# Side-chain edits in a minibinder against an archaeal DUF3795 protein

The target was a DUF3795 domain-containing protein from Archaea.

Target sequence: MERQKFGYCGLNCNDCPVFIATENDDDELRQKTAKEWYKLYAEYLGKNGLKPEDMNCKGCQSESSLFIGCGNCPIRKCCREKKFNTCASCNEYEKCEMLNGFFTVPSHQHAKDNLDRMRRSSYQ

Starting minibinder sequence: NPLNLFSPAERKRYKLRMRNYEVRRLRKRLRAAGKLSEAEIEREVERAKRDFAEWFAFMFAYAQALARREARQ

Modelled complex:
Amino acid sequence: MERQKFGYCGLNCNDCPVFIATENDDDELRQKTAKEWYKLYAEYLGKNGLKPEDMNCKGCQSESSLFIGCGNCPIRKCCREKKFNTCASCNEYEKCEMLNGFFTVPSHQHAKDNLDRMRRSSYQ
Amino acid sequence: NPLNLFSPAERKRYKLRMRNYEVRRLRKRLRAAGKLSEAEIEREVERAKRDFAEWFAFMFAYAQALARREARQ
């Protein structure tokens, strides 16, 4: 159960270095992640970039400690407004432009696979 | 499996499509609620565009980190 912790979009929190660093209280991983993500995000961050202290997340479905970049996630906002555990419960799943755009990133295909699996396993 | 990292042009198109969808959704919700003027709604939309850009960059960074980890295996 704790090995499989899915976000609203179907991503597995166990694949996220911010979640892993939080669960293990691993400051070395926080430092590595902040430096790596800052380099990728530098075009938009300016002077107040990512710090190791920002690398805390207990998962986007938890009621505490959410990574600062995820507080404004439109997928999370939508699921919470509709009271869904994930996008797998949404009747608009197949035609949702937000999810379909999200899934065009190849590394996000794992999220789609997870949501598709959830939809198949739920009793229709 | 070398996960495809978007070209700058593809990243911009991907970002704009998702952002425009979110903005349309936000306007619809705010108008249906009936509590804000059109000027207040547009202010909320501009703030939402900035918030979306930050979220998109983090999701892109996450995707690149995942691709690098998979490439090492």
């Amino acid at each position: 159960m704790e090995r499989q912790k899915f976000g609203y979009c179907g991503l597995n929190c166990n694949d996220c270095p911010v979640f892993i660093a939080t669960e293990n209280d691993d400051d070395e991983l926080r430092q590595k992640t902040a430096k790596e993500w800052y380099k990728l995000y530098a075009e938009y961050l300016g002077k107040n970039g990512l710090k190791p202290e920002d690398m805390n997340c207990k998962g986007c479905q938890s009621e505490s400690s959410l990574f600062i970049g995820c507080g404004n996630c439109p997928i999370r906002k939508c699921c919470r407004e509709k009271k869904f555990n994930t996008c797998a419960s949404c009747n608009e799943y197949e035609k949702c432009e937000m999810l379909n755009g999200f899934f065009t990133v190849p590394s996000h295909q794992h999220a789609k696979d997870n949501l598709d699996r959830m939809r198949r396993s739920s009793y229709q | 499996n070398p996960l495809n990292l978007f070209s700058p042009a593809e990243r911009k198109r991907y970002k704009l499509r998702m952002r425009n969808y979110e903005v349309r959704r936000l306007r619809k919700r705010l108008r249906a609620a009936g509590k804000l003027s059109e000027a207040e709604i547009e202010r909320e939309v501009e703030r939402a565009k900035r918030d979306f850009a930050e979220w998109f960059a983090f999701m892109f960074a996450y995707a690149q980190a995942l691709a690098r980890r998979e490439a090492r295996q």

All structures were computed, so every effect on binding described here is a prediction rather than a measurement.

## Helix 1 and the length of helix 2

The first round made the edit K28→R in helix 1 of the binder, and the modelled interaction became much stronger. Neither lysine nor arginine held a steady contact with the target, so direct contacts did not explain the gain. Elsewhere, binder F52 and W55 gained contact with target M98 and binder L5 with target P106, while binder F58, A61 and Y62 lost some packing. This variant became the parent, the design on which further edits were made.

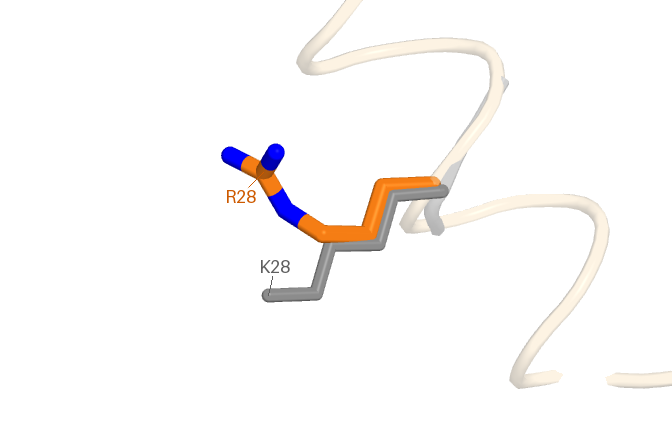
Close-up of K28→R, with the old side chain gray and the new one orange; target residues, blue in close-ups, are too distant to appear here. Here and below, any dashes link polar atoms that lie close in one sampled model; the description keeps to bonds found in a majority of the models.

The paired edits E54→N/R69→L in helix 2 were predicted to be severely damaging. In the parent, E54 hydrogen-bonded to target N72 and R69 lay against target P17. The variant could not be placed reliably on the target, leaving its contacts unknown and the share of each edit unresolved. The parent was retained.

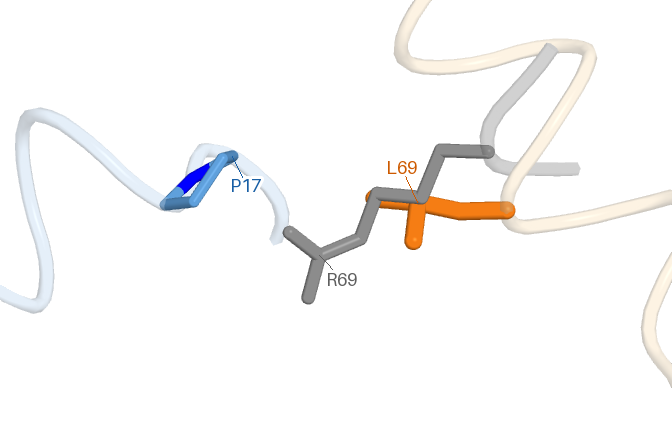
The R69→L edit beside target P17.

Also in helix 2, A57→M/E70→N was expected to reduce affinity and was not kept. Alanine had only grazed target Y44 and L45, whereas methionine packed against target Y41 and Y44, with a backbone hydrogen bond to Y41. Asparagine lost the glutamate's light contact with target S107 and H110, and binder F58 exchanged target I68 for L50. These changes may have outweighed the added packing at position 57.

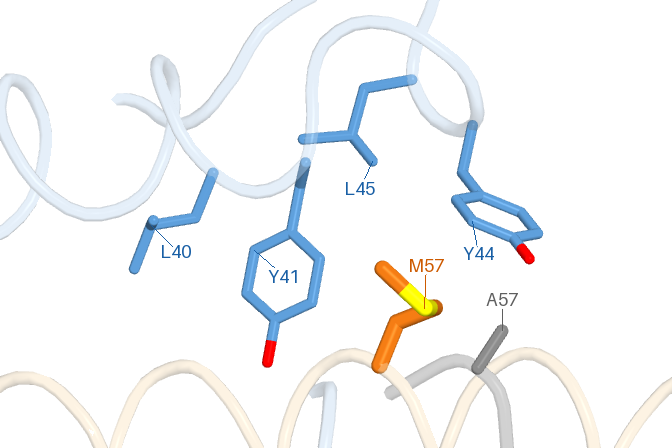
The A57→M edit among target L40, Y41, Y44 and L45.

With W55→T/A65→K, the modelled interaction became far weaker, and the parent stood. The tryptophan had spanned target N72, C73, P74, M98 and F102, while A65, further along helix 2, sat against target W37. No dependable binding geometry emerged for the variant. Threonine could hardly cover the same surface as an indole ring, and lysine may have crowded target W37, but neither edit was tested alone.

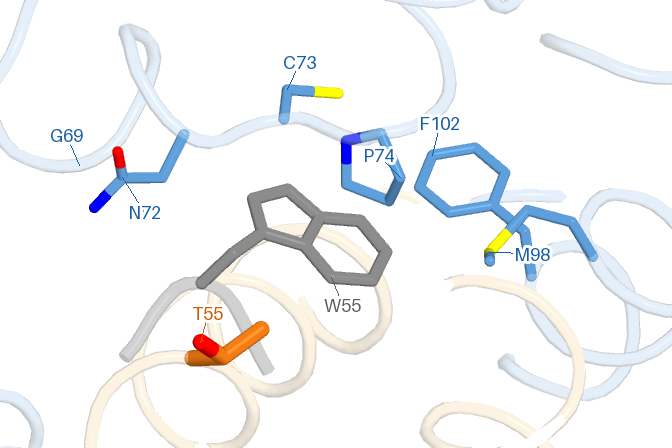
The W55→T edit, overlaid on the parent's pose, with target G69, N72, C73, P74, M98 and F102.

## The interface rim and the surface around target F102

In the fifth round, D51→G in helix 2 was predicted to be damaging and was set aside. Aspartate had packed against target N72 and formed a salt bridge with target K77, whereas glycine kept only a faint contact with N72. Loss of the charge pair was a plausible cause, possibly compounded by glycine's low helix propensity.

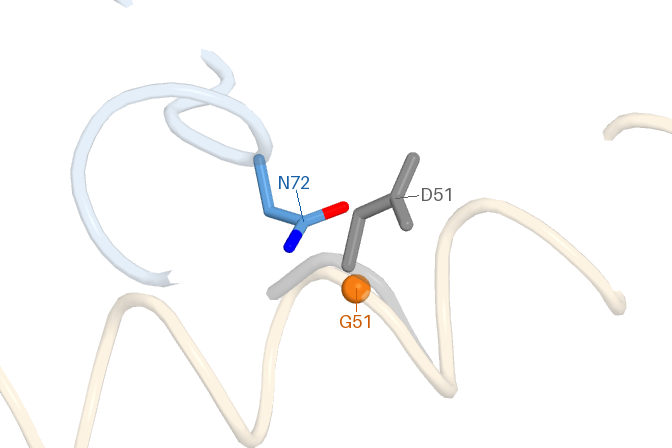
The D51→G edit next to target N72.

The combination L5→V/R11→S, in the N-terminal loop and helix 1 respectively, weakened the modelled interaction. Leucine had rested on target V105 and P106, and arginine had brushed target Y44. Neither replacement maintained a contact, suggesting that the shorter side chains lacked the necessary reach. Both edits were dropped.

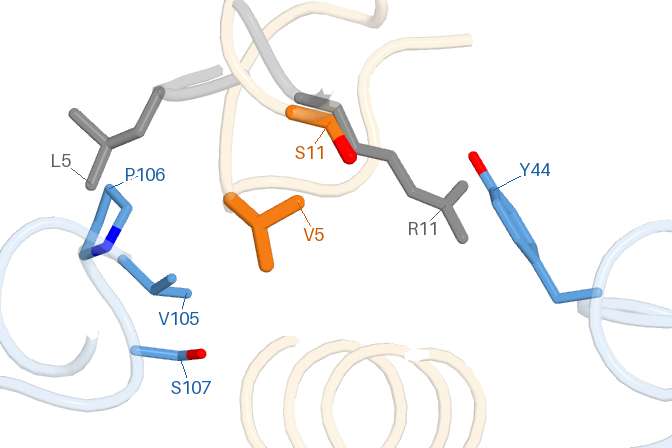
The L5→V/R11→S edits with target Y44, V105, P106 and S107.

Affinity was expected to fall with M59→W, in the middle of helix 2. Methionine had contacted target F102 and H108, but the larger tryptophan retained only H108. A flexible, unbranched chain apparently fitted beside these aromatic residues better than a rigid ring system, and methionine stayed.

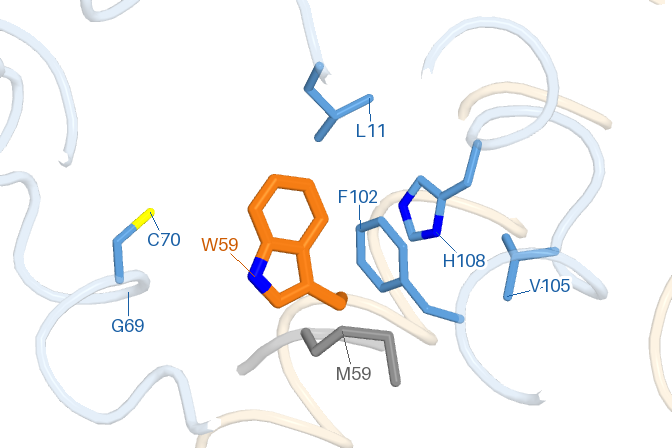
The M59→W edit surrounded by target L11, G69, C70, F102, V105 and H108.

The eighth round introduced L5→W/R29→W, which was predicted to be damaging. In the loop, tryptophan kept contact with target V105 but not P106. In helix 1, the arginine's packing and salt bridge with target E81 gave way to tryptophan packing on target K82. The added bulk probably failed to repay the lost interactions, although the two effects could not be separated. The parent was unchanged.

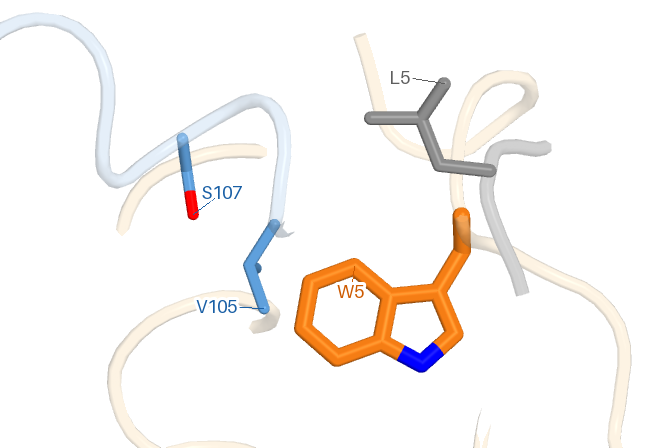
The L5→W edit near target V105 and S107.

## The target's N72–P74 segment and tyrosine-bearing helix

The modelled interaction weakened when E54→P was made in helix 2. The glutamate's hydrogen bond to target N72 was replaced by packing on target L45 and a backbone hydrogen bond to target Y41. Nearby, binder W55 lost target N72 and binder F52 lost target M98. Because proline lacks the amide hydrogen needed for regular helical bonding, local distortion may have shifted these neighbours. The edit was not carried forward.

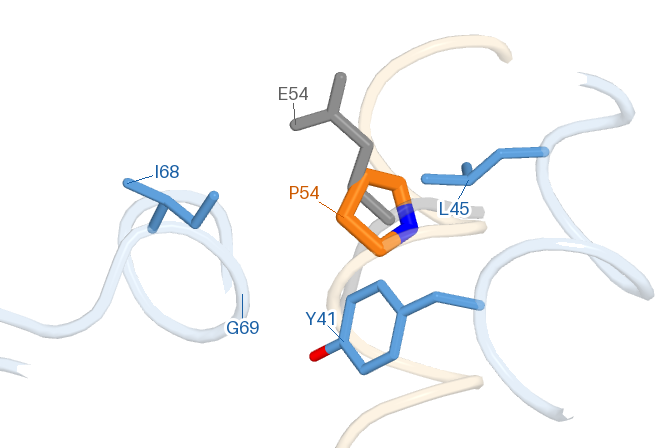
The E54→P edit with target Y41, L45, I68 and G69.

The tenth round tested F52→Y in the same helix, an edit expected to reduce affinity sharply. Phenylalanine had packed against target P74 and M98, whereas tyrosine merely skimmed P74, and binder W55 again lost target N72. The two side chains differ only by a hydroxyl group, so this nonpolar site seemed to demand a close match in shape and polarity. Phenylalanine was retained.

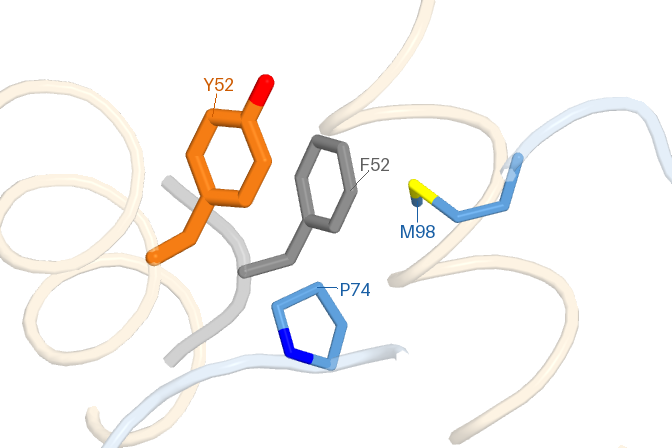
The F52→Y edit beside target P74 and M98.

In helix 1, R11→I was predicted to be damaging and was discarded. Like serine before it, isoleucine lost the arginine's light contact with target Y44, and binder A61 again lost its packing on that tyrosine. A long, polar side chain may have helped to position the ring, although so faint a contact explained the result only in part.

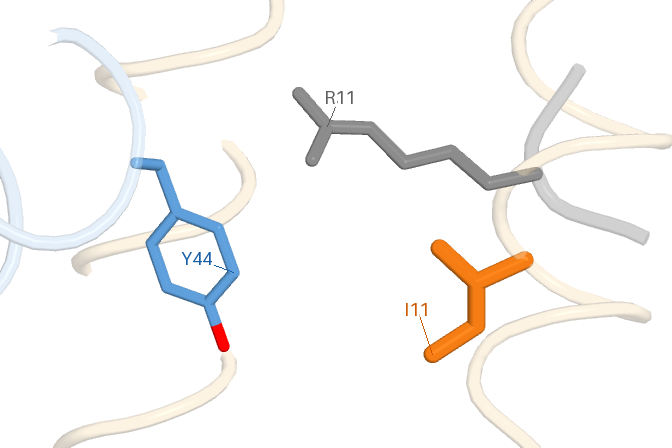
The R11→I edit near target Y44.

The helix 2 pair A61→I/A67→T gave a weaker modelled interaction. Alanine 61 had fitted against target Y41 and Y44, while isoleucine contacted target W37, L40 and Y41, and binder F58 lost target I68. Position 67 only grazed target S107 in either form. The contacts suggested that a branched residue at position 61 disturbed the seating of the helix, but a cost from threonine could not be excluded. Neither edit was kept.

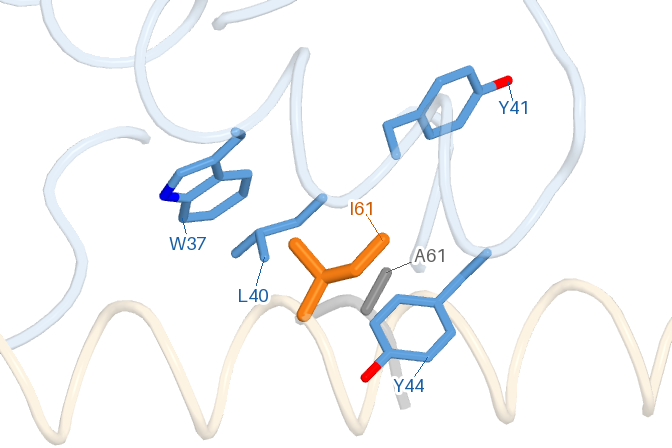
The A61→I edit among target W37, L40, Y41 and Y44.

## Aromatic positions on both binder helices

The thirteenth round combined Y14→L/R68→L and was predicted to be advantageous. In helix 1, tyrosine had lain against target T104, whereas leucine settled on target G101. In helix 2, the arginine's packing on target L40 became marginal leucine contacts with target E36 and L40. Leucine may have suited the shallow surface left by a glycine, and it favors helical structure, but the contacts gave no clear explanation and neither edit could be credited alone. This variant, which also carried R28, became the parent.

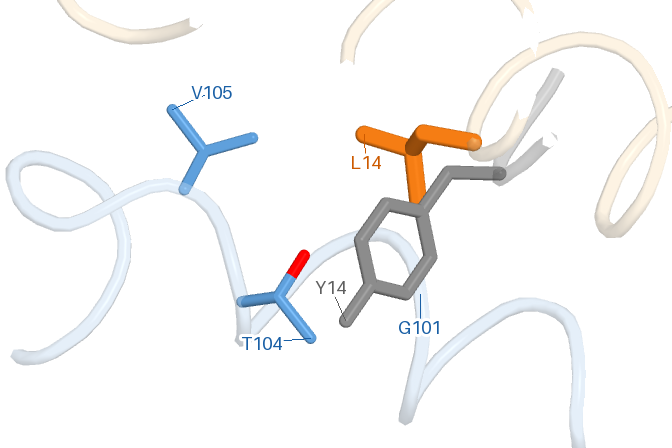
The Y14→L edit with target G101, T104 and V105.

Against this parent, L3→Q/F52→S was expected to reduce affinity greatly. In the loop, glutamine lost a slight contact with target L40. Serine gave up the phenylalanine's packing on target P74 and M98 and scarcely reached target N72, while the salt bridge between binder R24 and target E97 disappeared. Together with the tyrosine variant, this pointed to position 52 as the likelier cause. The parent was retained.

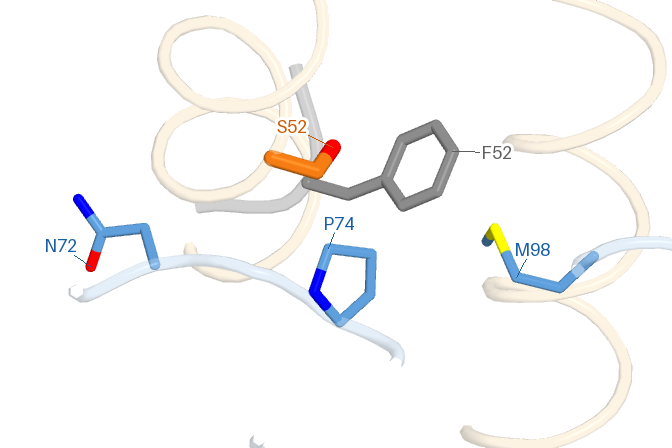
The F52→S edit with target N72, P74 and M98.

With one edit in each helix, R25→W/Y62→L weakened the modelled interaction and was not adopted. Arginine had lain along target C78, but tryptophan found no stable partner. Tyrosine had packed against target C16 and W37, whereas leucine only brushed W37. Both positions lost contact, and either could have accounted for the decline.

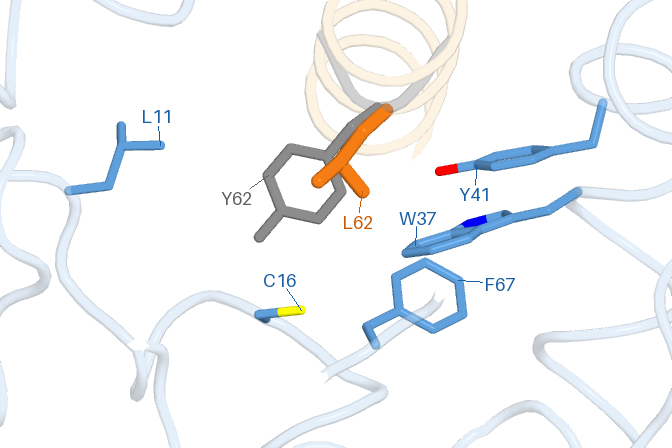
The Y62→L edit among target L11, C16, W37, Y41 and F67.

The adjacent helix 2 edits A57→E/F58→M were predicted to be highly damaging. Alanine had contacted target Y44, and phenylalanine had occupied a site lined by target Y41, Y44, L45, I68 and G69. The variant's position on the target was too uncertain for contacts to be assigned. Placing a charge by this largely nonpolar surface, removing the aromatic ring, or both may have been responsible, and the parent stood.

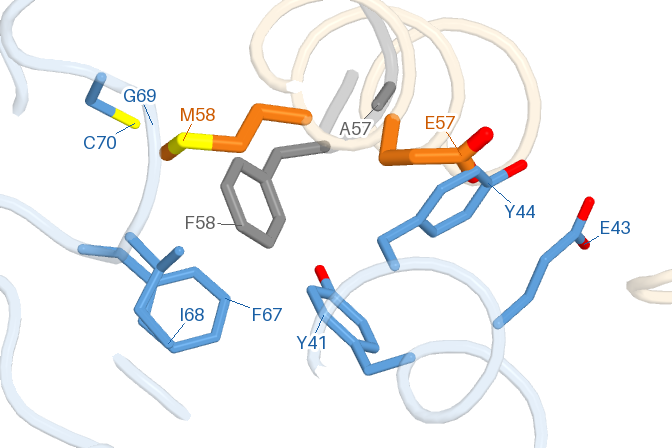
The A57→E/F58→M edits, overlaid on the parent's pose, with target Y41, E43, Y44, F67, I68, G69 and C70.

## The interface as a whole

The best design overall came from the thirteenth round and carried Y14→L/K28→R/R68→L. Its modelled interaction was much stronger than that of the starting design, and its interface was predicted with confidence.

Final minibinder sequence: NPLNLFSPAERKRLKLRMRNYEVRRLRRRLRAAGKLSEAEIEREVERAKRDFAEWFAFMFAYAQALALREARQ

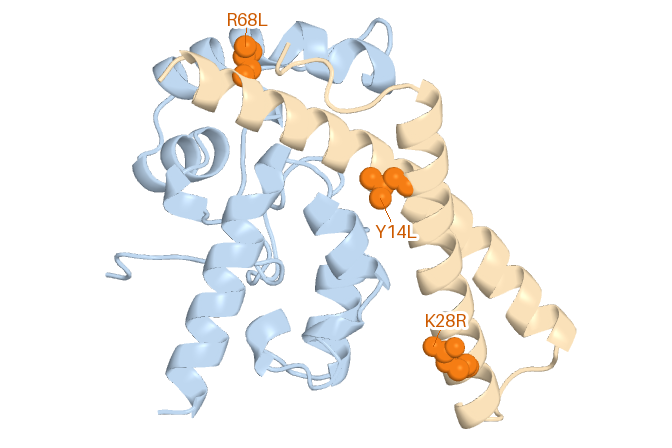
The whole final complex, with the target pale blue, the binder pale orange and the side chains changed by Y14→L/K28→R/R68→L as orange spheres.

The predictions favored a hydrophobic core on binder helix 2, with F52 against target P74 and M98, W55 across target N72 to P74 and F102, and a flexible M59 beside target F102 and H108. Binder F58 lay between the target's tyrosine-bearing helix and its I68–G69 loop, and binder Y62 met target C16 and W37. Small alanines were preferred at binder positions 57, 61 and 65, facing the target's aromatic side chains. Of these preferences, only those at positions 52 and 59 rested on single edits.

Around this core, the predictions favored acidic binder residues at 51 and 54 for target K77 and N72, leucine at 5 near target V105, and arginines at 11, 25 and 29 for target Y44, C78 and E81. Arginine was strongly preferred to lysine at 28 despite having no steady target partner, and leucines at 14 and 68 were favored as a pair.

The changes to avoid, on these predictions, were replacing the helix 2 aromatics (even F52 with tyrosine), putting glycine or proline in place of that helix's acidic contacts, and removing salt bridges at the rim. Extra bulk was no substitute for fit, since every variant that introduced a tryptophan was predicted to bind more weakly than its parent.